User: What is the starting design, and how does it sit on its target?

Model: It is a 63-residue minibinder for an ArsR-family transcriptional regulator from Bacillota.

Target sequence: MDIRELADVFKVLGDPTRLQILTLLNVRDCCVCELVPLFGISQPAVSKHLARLRTVRLVTETRRGQWVFYSINRERLKEVVAAIDPLPGLSGPLKELANRGPAPMCSAEPATGTPAAGTPTAVIKGEVR

Starting binder: SNDSDREAVAMIAMQTAIRGFKKGKSEKEVIKKARKKLRENGYPGVKIETISLVVKFVKMVLS

Co-folded model of the target and the binder:
């Protein structure tokens, strides 16, 4: 698993609802209709979460008659854990860089917008939660 | 950006949890250490609910 692919996985996993969906799918496969009432959000919102999980292959779809079931992809999850484990943690040098903010020449964000995909970006939103 | 912060938070919390569980630490110990690591790396405001969910997810995967 390359570093860009891993970063996409972290974007998807950084959402509490998607983490909760994965824990439910670890118990058993579910269709969208079973998930909707558990989260108190709309069916389109649940479907959007499932689509993001599918895009990074954390879940799989299986058609059973007219129904679409979602299953957790345990082999993919093992791949993700194996890719994370050897990574260096954020240490003093990485923390120092993260706290400095980007160099002026690395700040290419026009206006308030999101940079174009694939542009090396040191975008500053100005807030850290 | 917010996406970069979410990626870093997820990476720090998951790596901390993987390493902690492999050393036999409890879920509570792992959550406490992940919160400390996030604070040390510039993310002191991450909600405990988010940390707990990430740690529970890692525990599920490692079990």
């Amino acid at each position: 698993m390359d570093i860009r692919e891993l970063a996409d996985v972290f974007k998807v996993l950084g959402d509490p609802t998607r983490l909760q969906i994965l824990t439910l799918l670890n118990v058993r496969d579910c269709c969208v209709c079973e998930l909707v009432p558990l989260f108190g959000i709309s069916q389109p919102a649940v479907s959007k979460h499932l689509a993001r999980l599918r895009t990074v292959r954390l879940v799989t779809e299986t058609r059973r008659g007219q129904w679409v079931f979602y299953s957790i992809n345990r082999e993919r999850l093992k791949e993700v854990v194996a890719a994370i484990d050897p990574l260096p943690g954020l240490s003093g040098p990485l923390k120092e860089l993260a706290n400095r903010g980007p160099a002026p020449m690395c700040s290419a964000e026009p206006a308030t917008g999101t940079p174009a995909a694939g542009t090396p970006t040191a975008v500053i939103k100005g807030e850290v939660r | 950006s917010n996406d970069s912060d979410r990626e870093a938070v997820a990476m720090i919390a998951m790596q901390t949890a993987i390493r902690g569980f492999k050393k036999g630490k409890s879920e509570k110990e792992v959550i406490k250490k992940a919160r400390k690591k996030l604070r040390e790396n510039g993310y002191p405001g991450v909600k405990i609910e988010t940390i707990s969910l990430v740690v529970k997810f890692v525990k599920m995967v490692l079990s």

All structures and binding outcomes here are computed, not measured. The binder's first helix lies along target Phe10, Leu13, Val81, Ile84 and Asp85, while its third covers a neighbouring, largely hydrophobic stretch including target Leu19, Leu22 and Leu77. Each variant carries one binder substitution and is compared with the incumbent, the best design so far.

User: Does changing phenylalanine 57 to alanine outperform the starting design?

Model: No, it is predicted to underperform. From the third helix, Phe57 nestles among target Leu13, Leu19, Leu22 and Leu77. The alanine variant has no reliable placement, probably because a methyl group cannot fill that hydrophobic hollow.

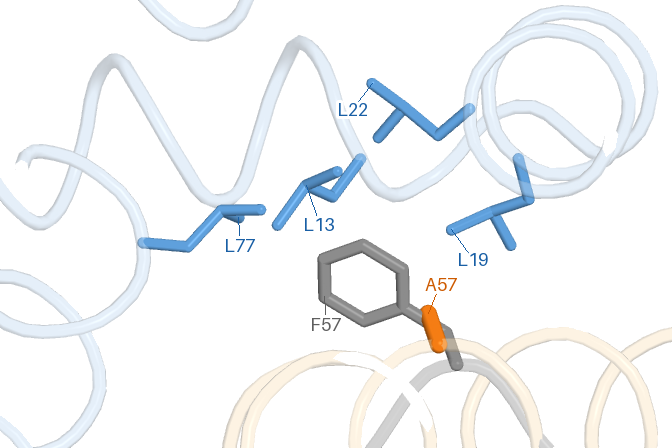
Phenylalanine 57 to alanine, with the old side chain gray, the new one orange, and target Leu13, Leu19, Leu22 and Leu77 blue. Dashes in these pictures mark polar contacts in a single prediction; only those that persist from model to model count as bonds in the text.

User: Is glutamate 40 to lysine harmful or helpful?

Model: Neither, by prediction. The binder shifts, but neither side chain keeps hold of the target from this second-helix position, which may be why reversing the charge matters little.

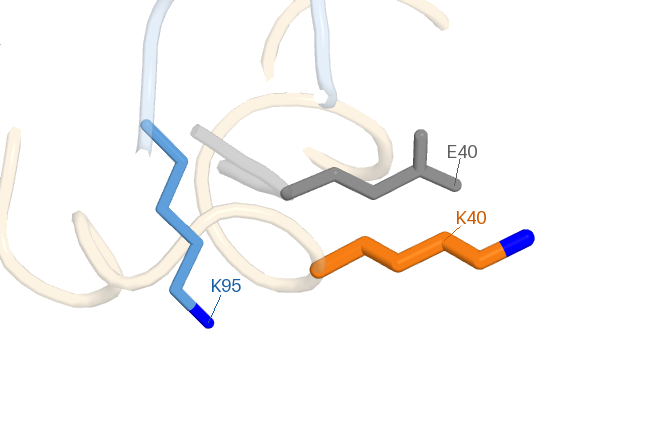
Glutamate 40 to lysine, with target Lys95.

User: What happens to affinity with glutamate 40 to serine?

Model: Predicted affinity holds steady. Glu40 has no lasting contact to lose, though the variant's placement is too uncertain to say what serine does. The starting design remains the incumbent.

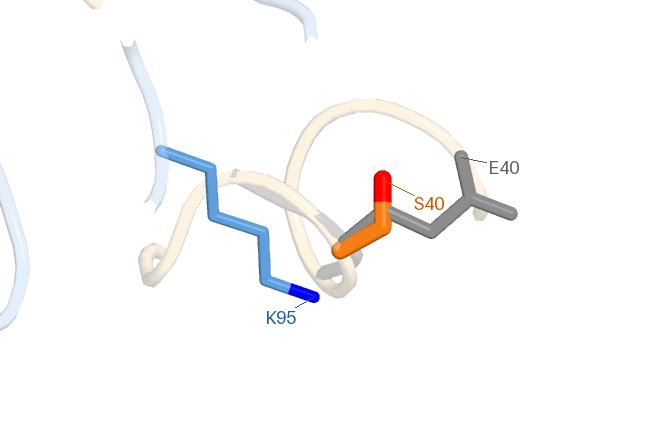
Glutamate 40 to serine, laid onto the earlier pose, with target Lys95.

User: Does glutamine 15 to arginine make a better or a worse binder?

Model: A better one in the predictions, and it becomes the incumbent. On the first helix, Gln15 rests against target Ile84 and hydrogen-bonds to its backbone. Arginine keeps the packing but bonds to the backbone of target Leu87, so its longer reach may help. The binder also moves, bringing its Glu7 against target Ala7 and its Arg6 near the like-charged target Arg18.

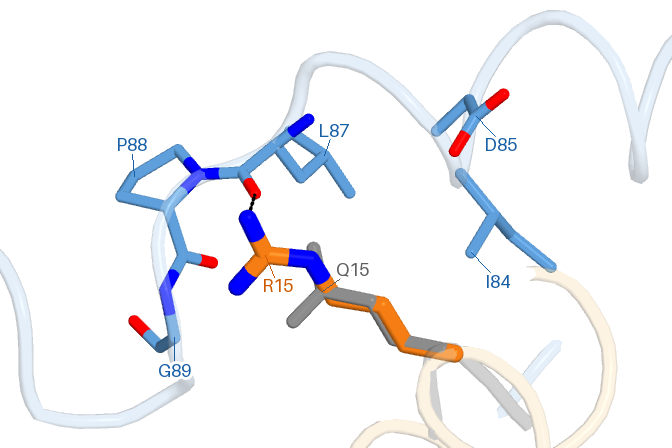
Glutamine 15 to arginine, with target Ile84, Asp85 and Leu87.

User: Does arginine 19 to asparagine beat that incumbent?

Model: No, its computed binding is weaker. Arg19, a turn further along, hydrogen-bonds to the backbone of target Asp85. Asparagine may be too short to do so, although the variant yields no dependable pose to check.

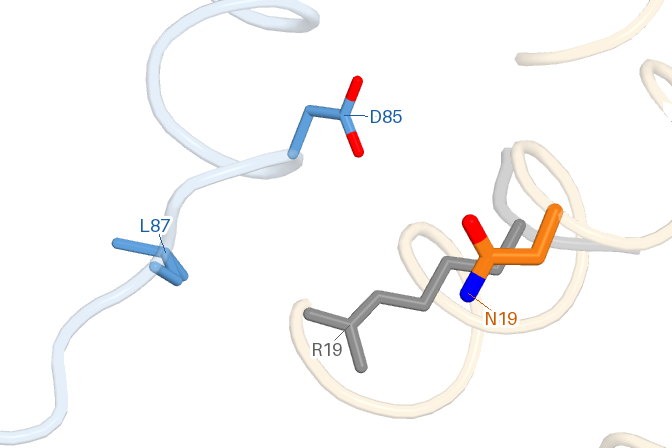
Arginine 19 to asparagine, with target Asp85 and Leu87.

User: Does valine 61 to isoleucine hurt or help?

Model: It is predicted to help, and is carried forward. Both side chains meet target Leu77 and Val81 from the third helix. The binder repositions, and the extra carbon may give a snugger fit against these nonpolar partners.

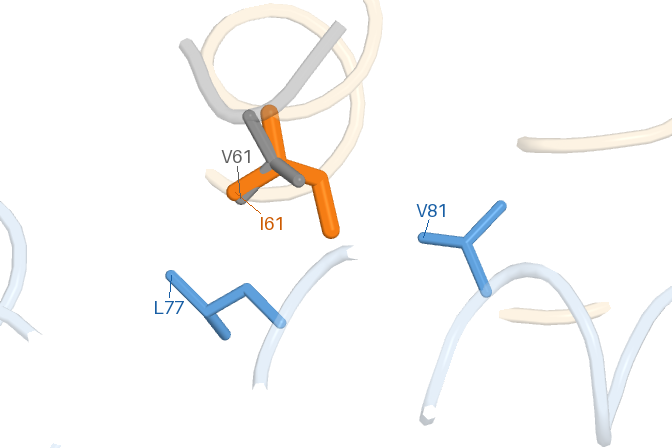
Valine 61 to isoleucine, with target Leu77 and Val81.

User: How does affinity respond to arginine 19 to lysine?

Model: Modelled affinity falls. In this incumbent, Arg19 only grazes target Asp85 and Leu87; lysine makes no lasting contact, and the binder shifts. Since asparagine also loses, arginine's reach and broad hydrogen-bonding tip may matter beyond its charge.

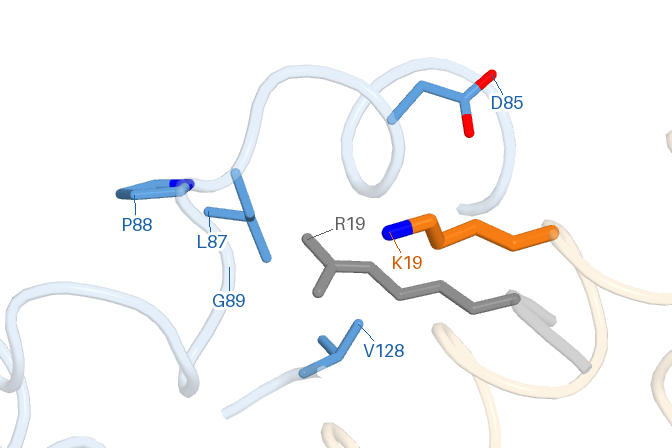
Arginine 19 to lysine, with target Asp85 and Leu87.

User: Is the binder better or worse with methionine 11 to arginine?

Model: Far better, as predicted, making this the new incumbent. Both residues lie against target Phe10 from the first helix, and the binder settles differently. Arginine can pair its positive charge with an aromatic ring, but the contacts alone do not explain so large a gain.

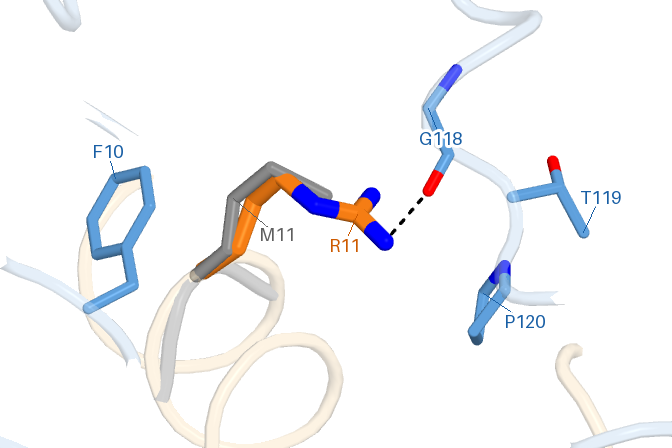
Methionine 11 to arginine, with the old binder laid onto the new pose and target Phe10, Gly118, Thr119 and Pro120.

User: Does isoleucine 61 to proline outperform the incumbent?

Model: No, they are expected to perform alike, so isoleucine stays. Proline keeps target Leu77 and Val81 and adds Lys78. As the pose adjusts, binder Arg15 and Lys22 gain backbone hydrogen bonds to target Ile84 and Asp85, and binder Phe57 reaches target Val80, while binder Leu62 leaves target Val81. Proline usually disrupts helices but may be tolerated so near the chain's end.

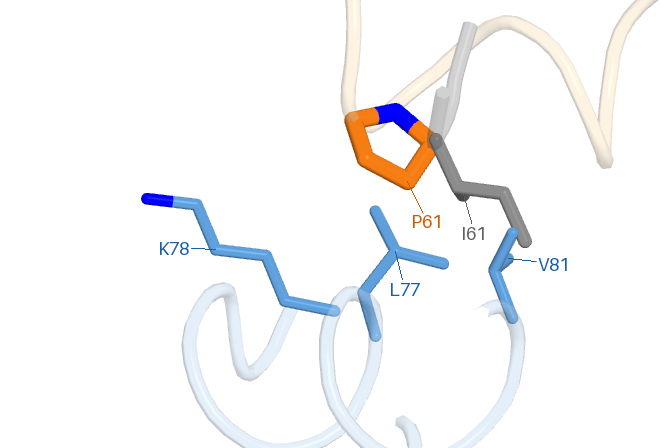
Isoleucine 61 to proline, with the old binder laid onto the new pose and target Leu77, Lys78 and Val81.

User: Is methionine 60 to lysine harmful or helpful?

Model: Harmful, the predictions suggest. Met60 spans target Thr23 and Asn26 from the third helix, whereas lysine keeps only Thr23. In the shifted pose, binder Ala10 gains target Leu13 but binder Phe57 loses it. A charged tip may fit poorly beside this hydrophobic patch.

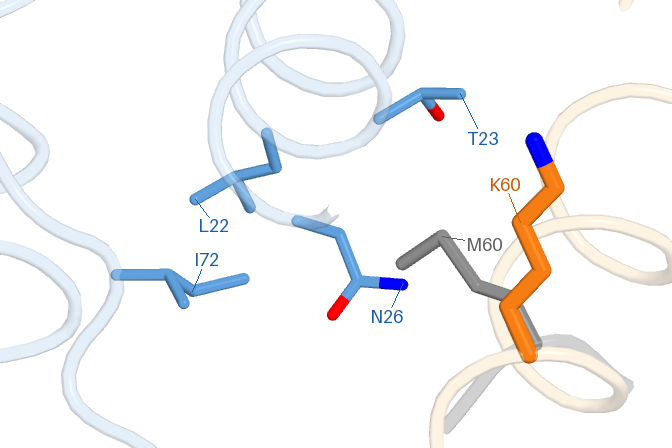
Methionine 60 to lysine, with target Leu22, Thr23 and Asn26.

User: What does arginine 11 to glutamine do to affinity?

Model: Computed affinity drops. Glutamine still touches target Phe10, though the binder moves. Neutral methionine and glutamine both trail arginine, which suggests its charge or flat guanidinium group is useful here.

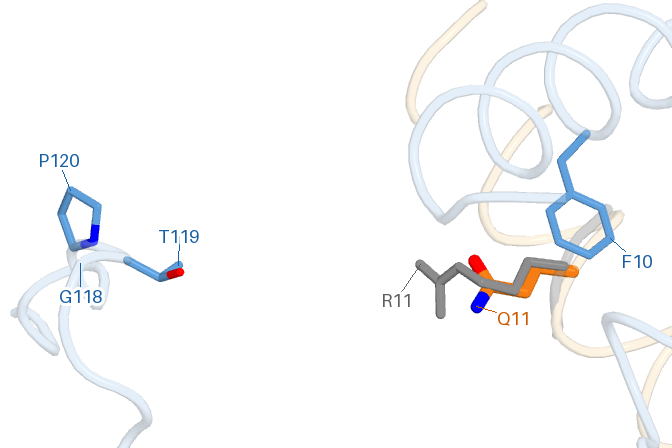
Arginine 11 to glutamine, with target Phe10, Gly118, Thr119 and Pro120.

User: Does methionine 14 to phenylalanine give a better or a worse binder?

Model: Neither; predicted binding is comparable, and methionine stays. From the first helix, Met14 touches target Phe10, Leu13 and Ile84, and the ring trades Ile84 for Leu19. Binder Arg11 picks up target Ile84, while binder Ile18, Phe57 and Ile61 lose target Ile84, Leu13 and Val81 respectively. The added bulk seems to redistribute the packing without improving it.

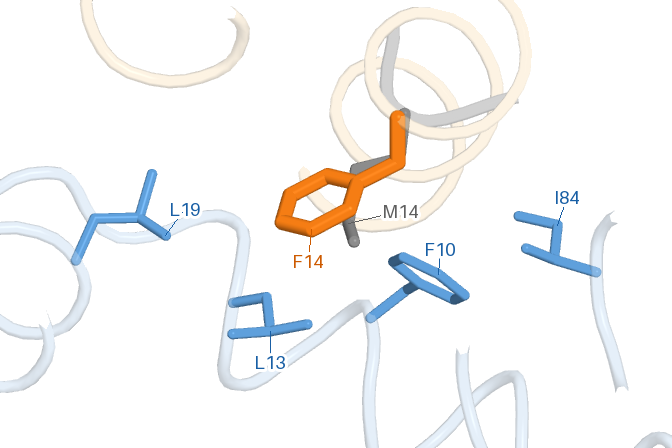
Methionine 14 to phenylalanine, with target Phe10, Leu13, Leu19 and Ile84.

User: Does arginine 15 to lysine do better than the incumbent?

Model: No, the two are modelled as about equal, and arginine is kept. Arg15 now simply leans on target Ile84, as lysine does. A long, positively charged side chain may be enough.

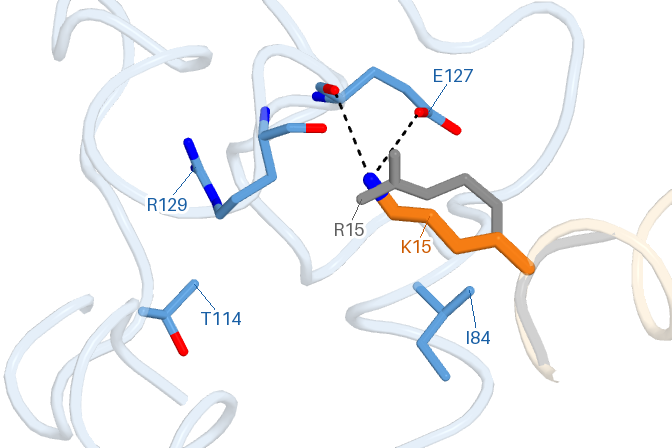
Arginine 15 to lysine, with target Ile84, Thr114, Glu127 and Arg129.

User: Does alanine 10 to arginine harm or help?

Model: It is predicted to do great harm. Binder Ala10, on the first helix, sits against target Phe10. Arginine instead touches target Leu13, Gly14 and Leu19, hydrogen-bonding to the backbones of the first two. The binder moves: its Arg6 loses a salt bridge to target Asp15 and leaves target Arg18, and its Glu7 loses target Ala7. The bulk probably pushes the helix out of place.

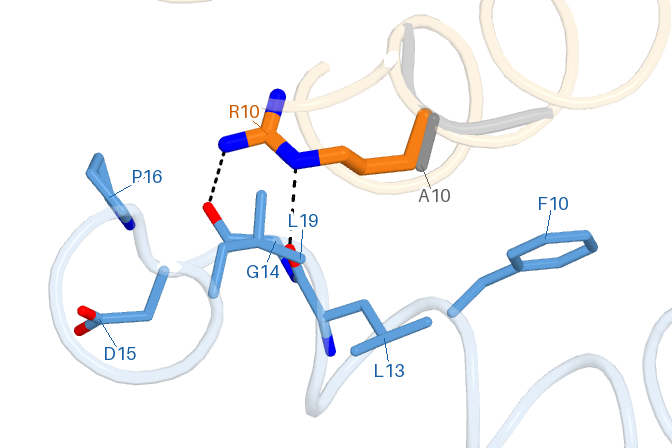
Alanine 10 to arginine, with the old binder laid onto the new pose and target Phe10, Leu13, Gly14 and Leu19.

User: What happens to affinity with aspartate 3 to tryptophan?

Model: Predicted affinity falls sharply. Both residues touch target Lys11 from the start of the first helix, and the pose changes. Aspartate's charge may suit both that lysine and the helix's amino end, but the contacts leave the size of the loss unexplained.

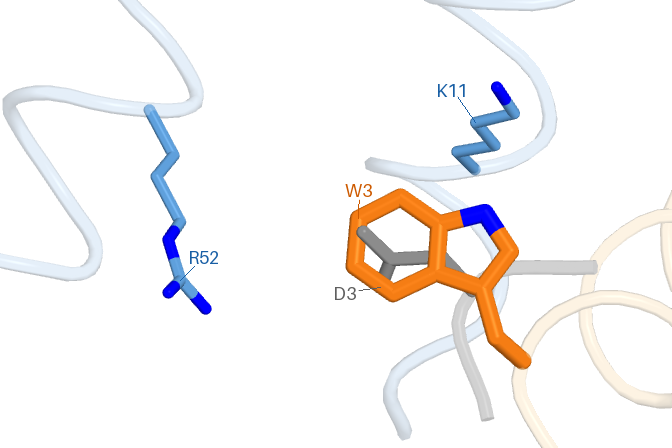
Aspartate 3 to tryptophan, with target Lys11 and Arg52.

User: Is the binder better or worse with alanine 10 to tryptophan?

Model: Far worse, by prediction. Tryptophan exchanges target Phe10 for Leu13, Gly14 and Leu19, with a hydrogen bond to the Gly14 backbone. The binder shifts, taking its Arg6 away from target Arg18. Two chemically different large residues lose here despite new contacts, so size is the likely problem.

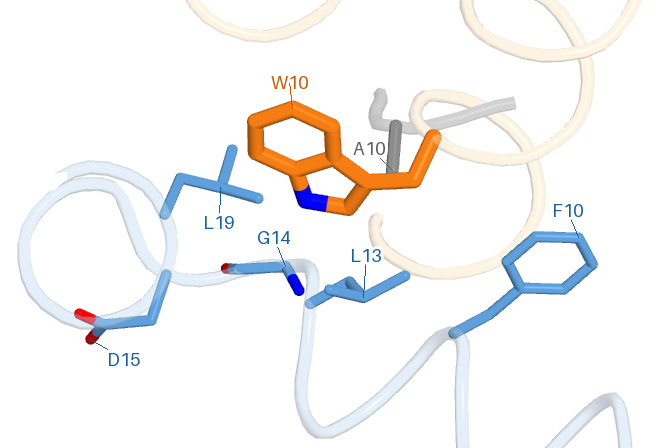
Alanine 10 to tryptophan, with target Phe10, Leu13, Gly14 and Leu19.

User: Does methionine 14 to valine outperform the incumbent?

Model: No, it is predicted to fall far behind. Valine keeps target Phe10 but loses Leu13 and Ile84. In the altered pose, binder Ile18 loses target Asp85, binder Arg19 loses its salt bridge to that residue, and binder Met60 leaves target Thr23. Since phenylalanine is tolerated, valine is probably too short, and its branching also suits helices less well.

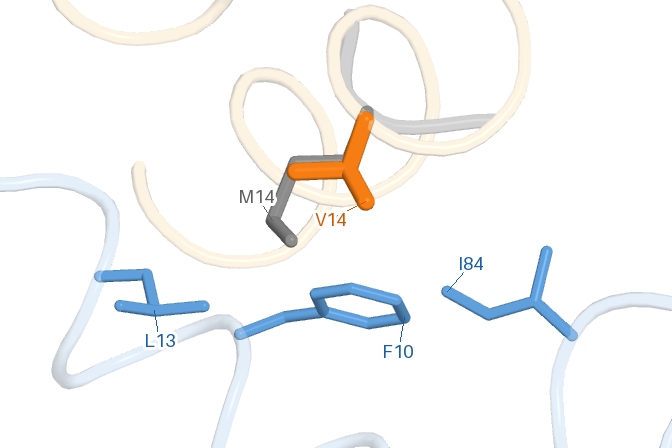
Methionine 14 to valine, with target Phe10, Leu13 and Ile84.

User: Which design comes out best overall?

Model: The one combining glutamine 15 to arginine, valine 61 to isoleucine and methionine 11 to arginine. It is predicted to bind far better than the start, with a confidently modelled interface.

Final binder: SNDSDREAVARIAMRTAIRGFKKGKSEKEVIKKARKKLRENGYPGVKIETISLVVKFVKMILS

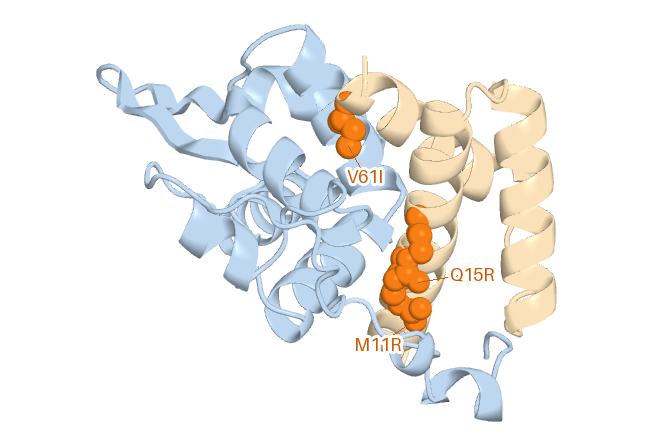
The final complex, with the target pale blue, the binder pale orange, and side chains that differ from the start as orange spheres.

User: What does this target want from a binder?

Model: The predictions favor a well-filled hydrophobic centre: Phe57 among the target's leucines, methionine or phenylalanine at binder position 14, and isoleucine over valine at 61, where proline also serves. Binder Ile18 and Leu53 add packing, though neither is varied here.

Around that centre, they favor binder Arg11 against target Phe10, arginine or lysine at 15 against target Ile84, Arg19 by target Asp85, Met60 across target Thr23 and Asn26, and Asp3 by target Lys11. Binder Arg6 and Lys22, also untested, form salt bridges to target Asp15 and Asp85, while binder position 40 seems to matter little.

They favor keeping binder position 10 small, and avoiding shorter side chains at 14 and 57, tryptophan at 3, lysine at 60, and lysine or asparagine at 19.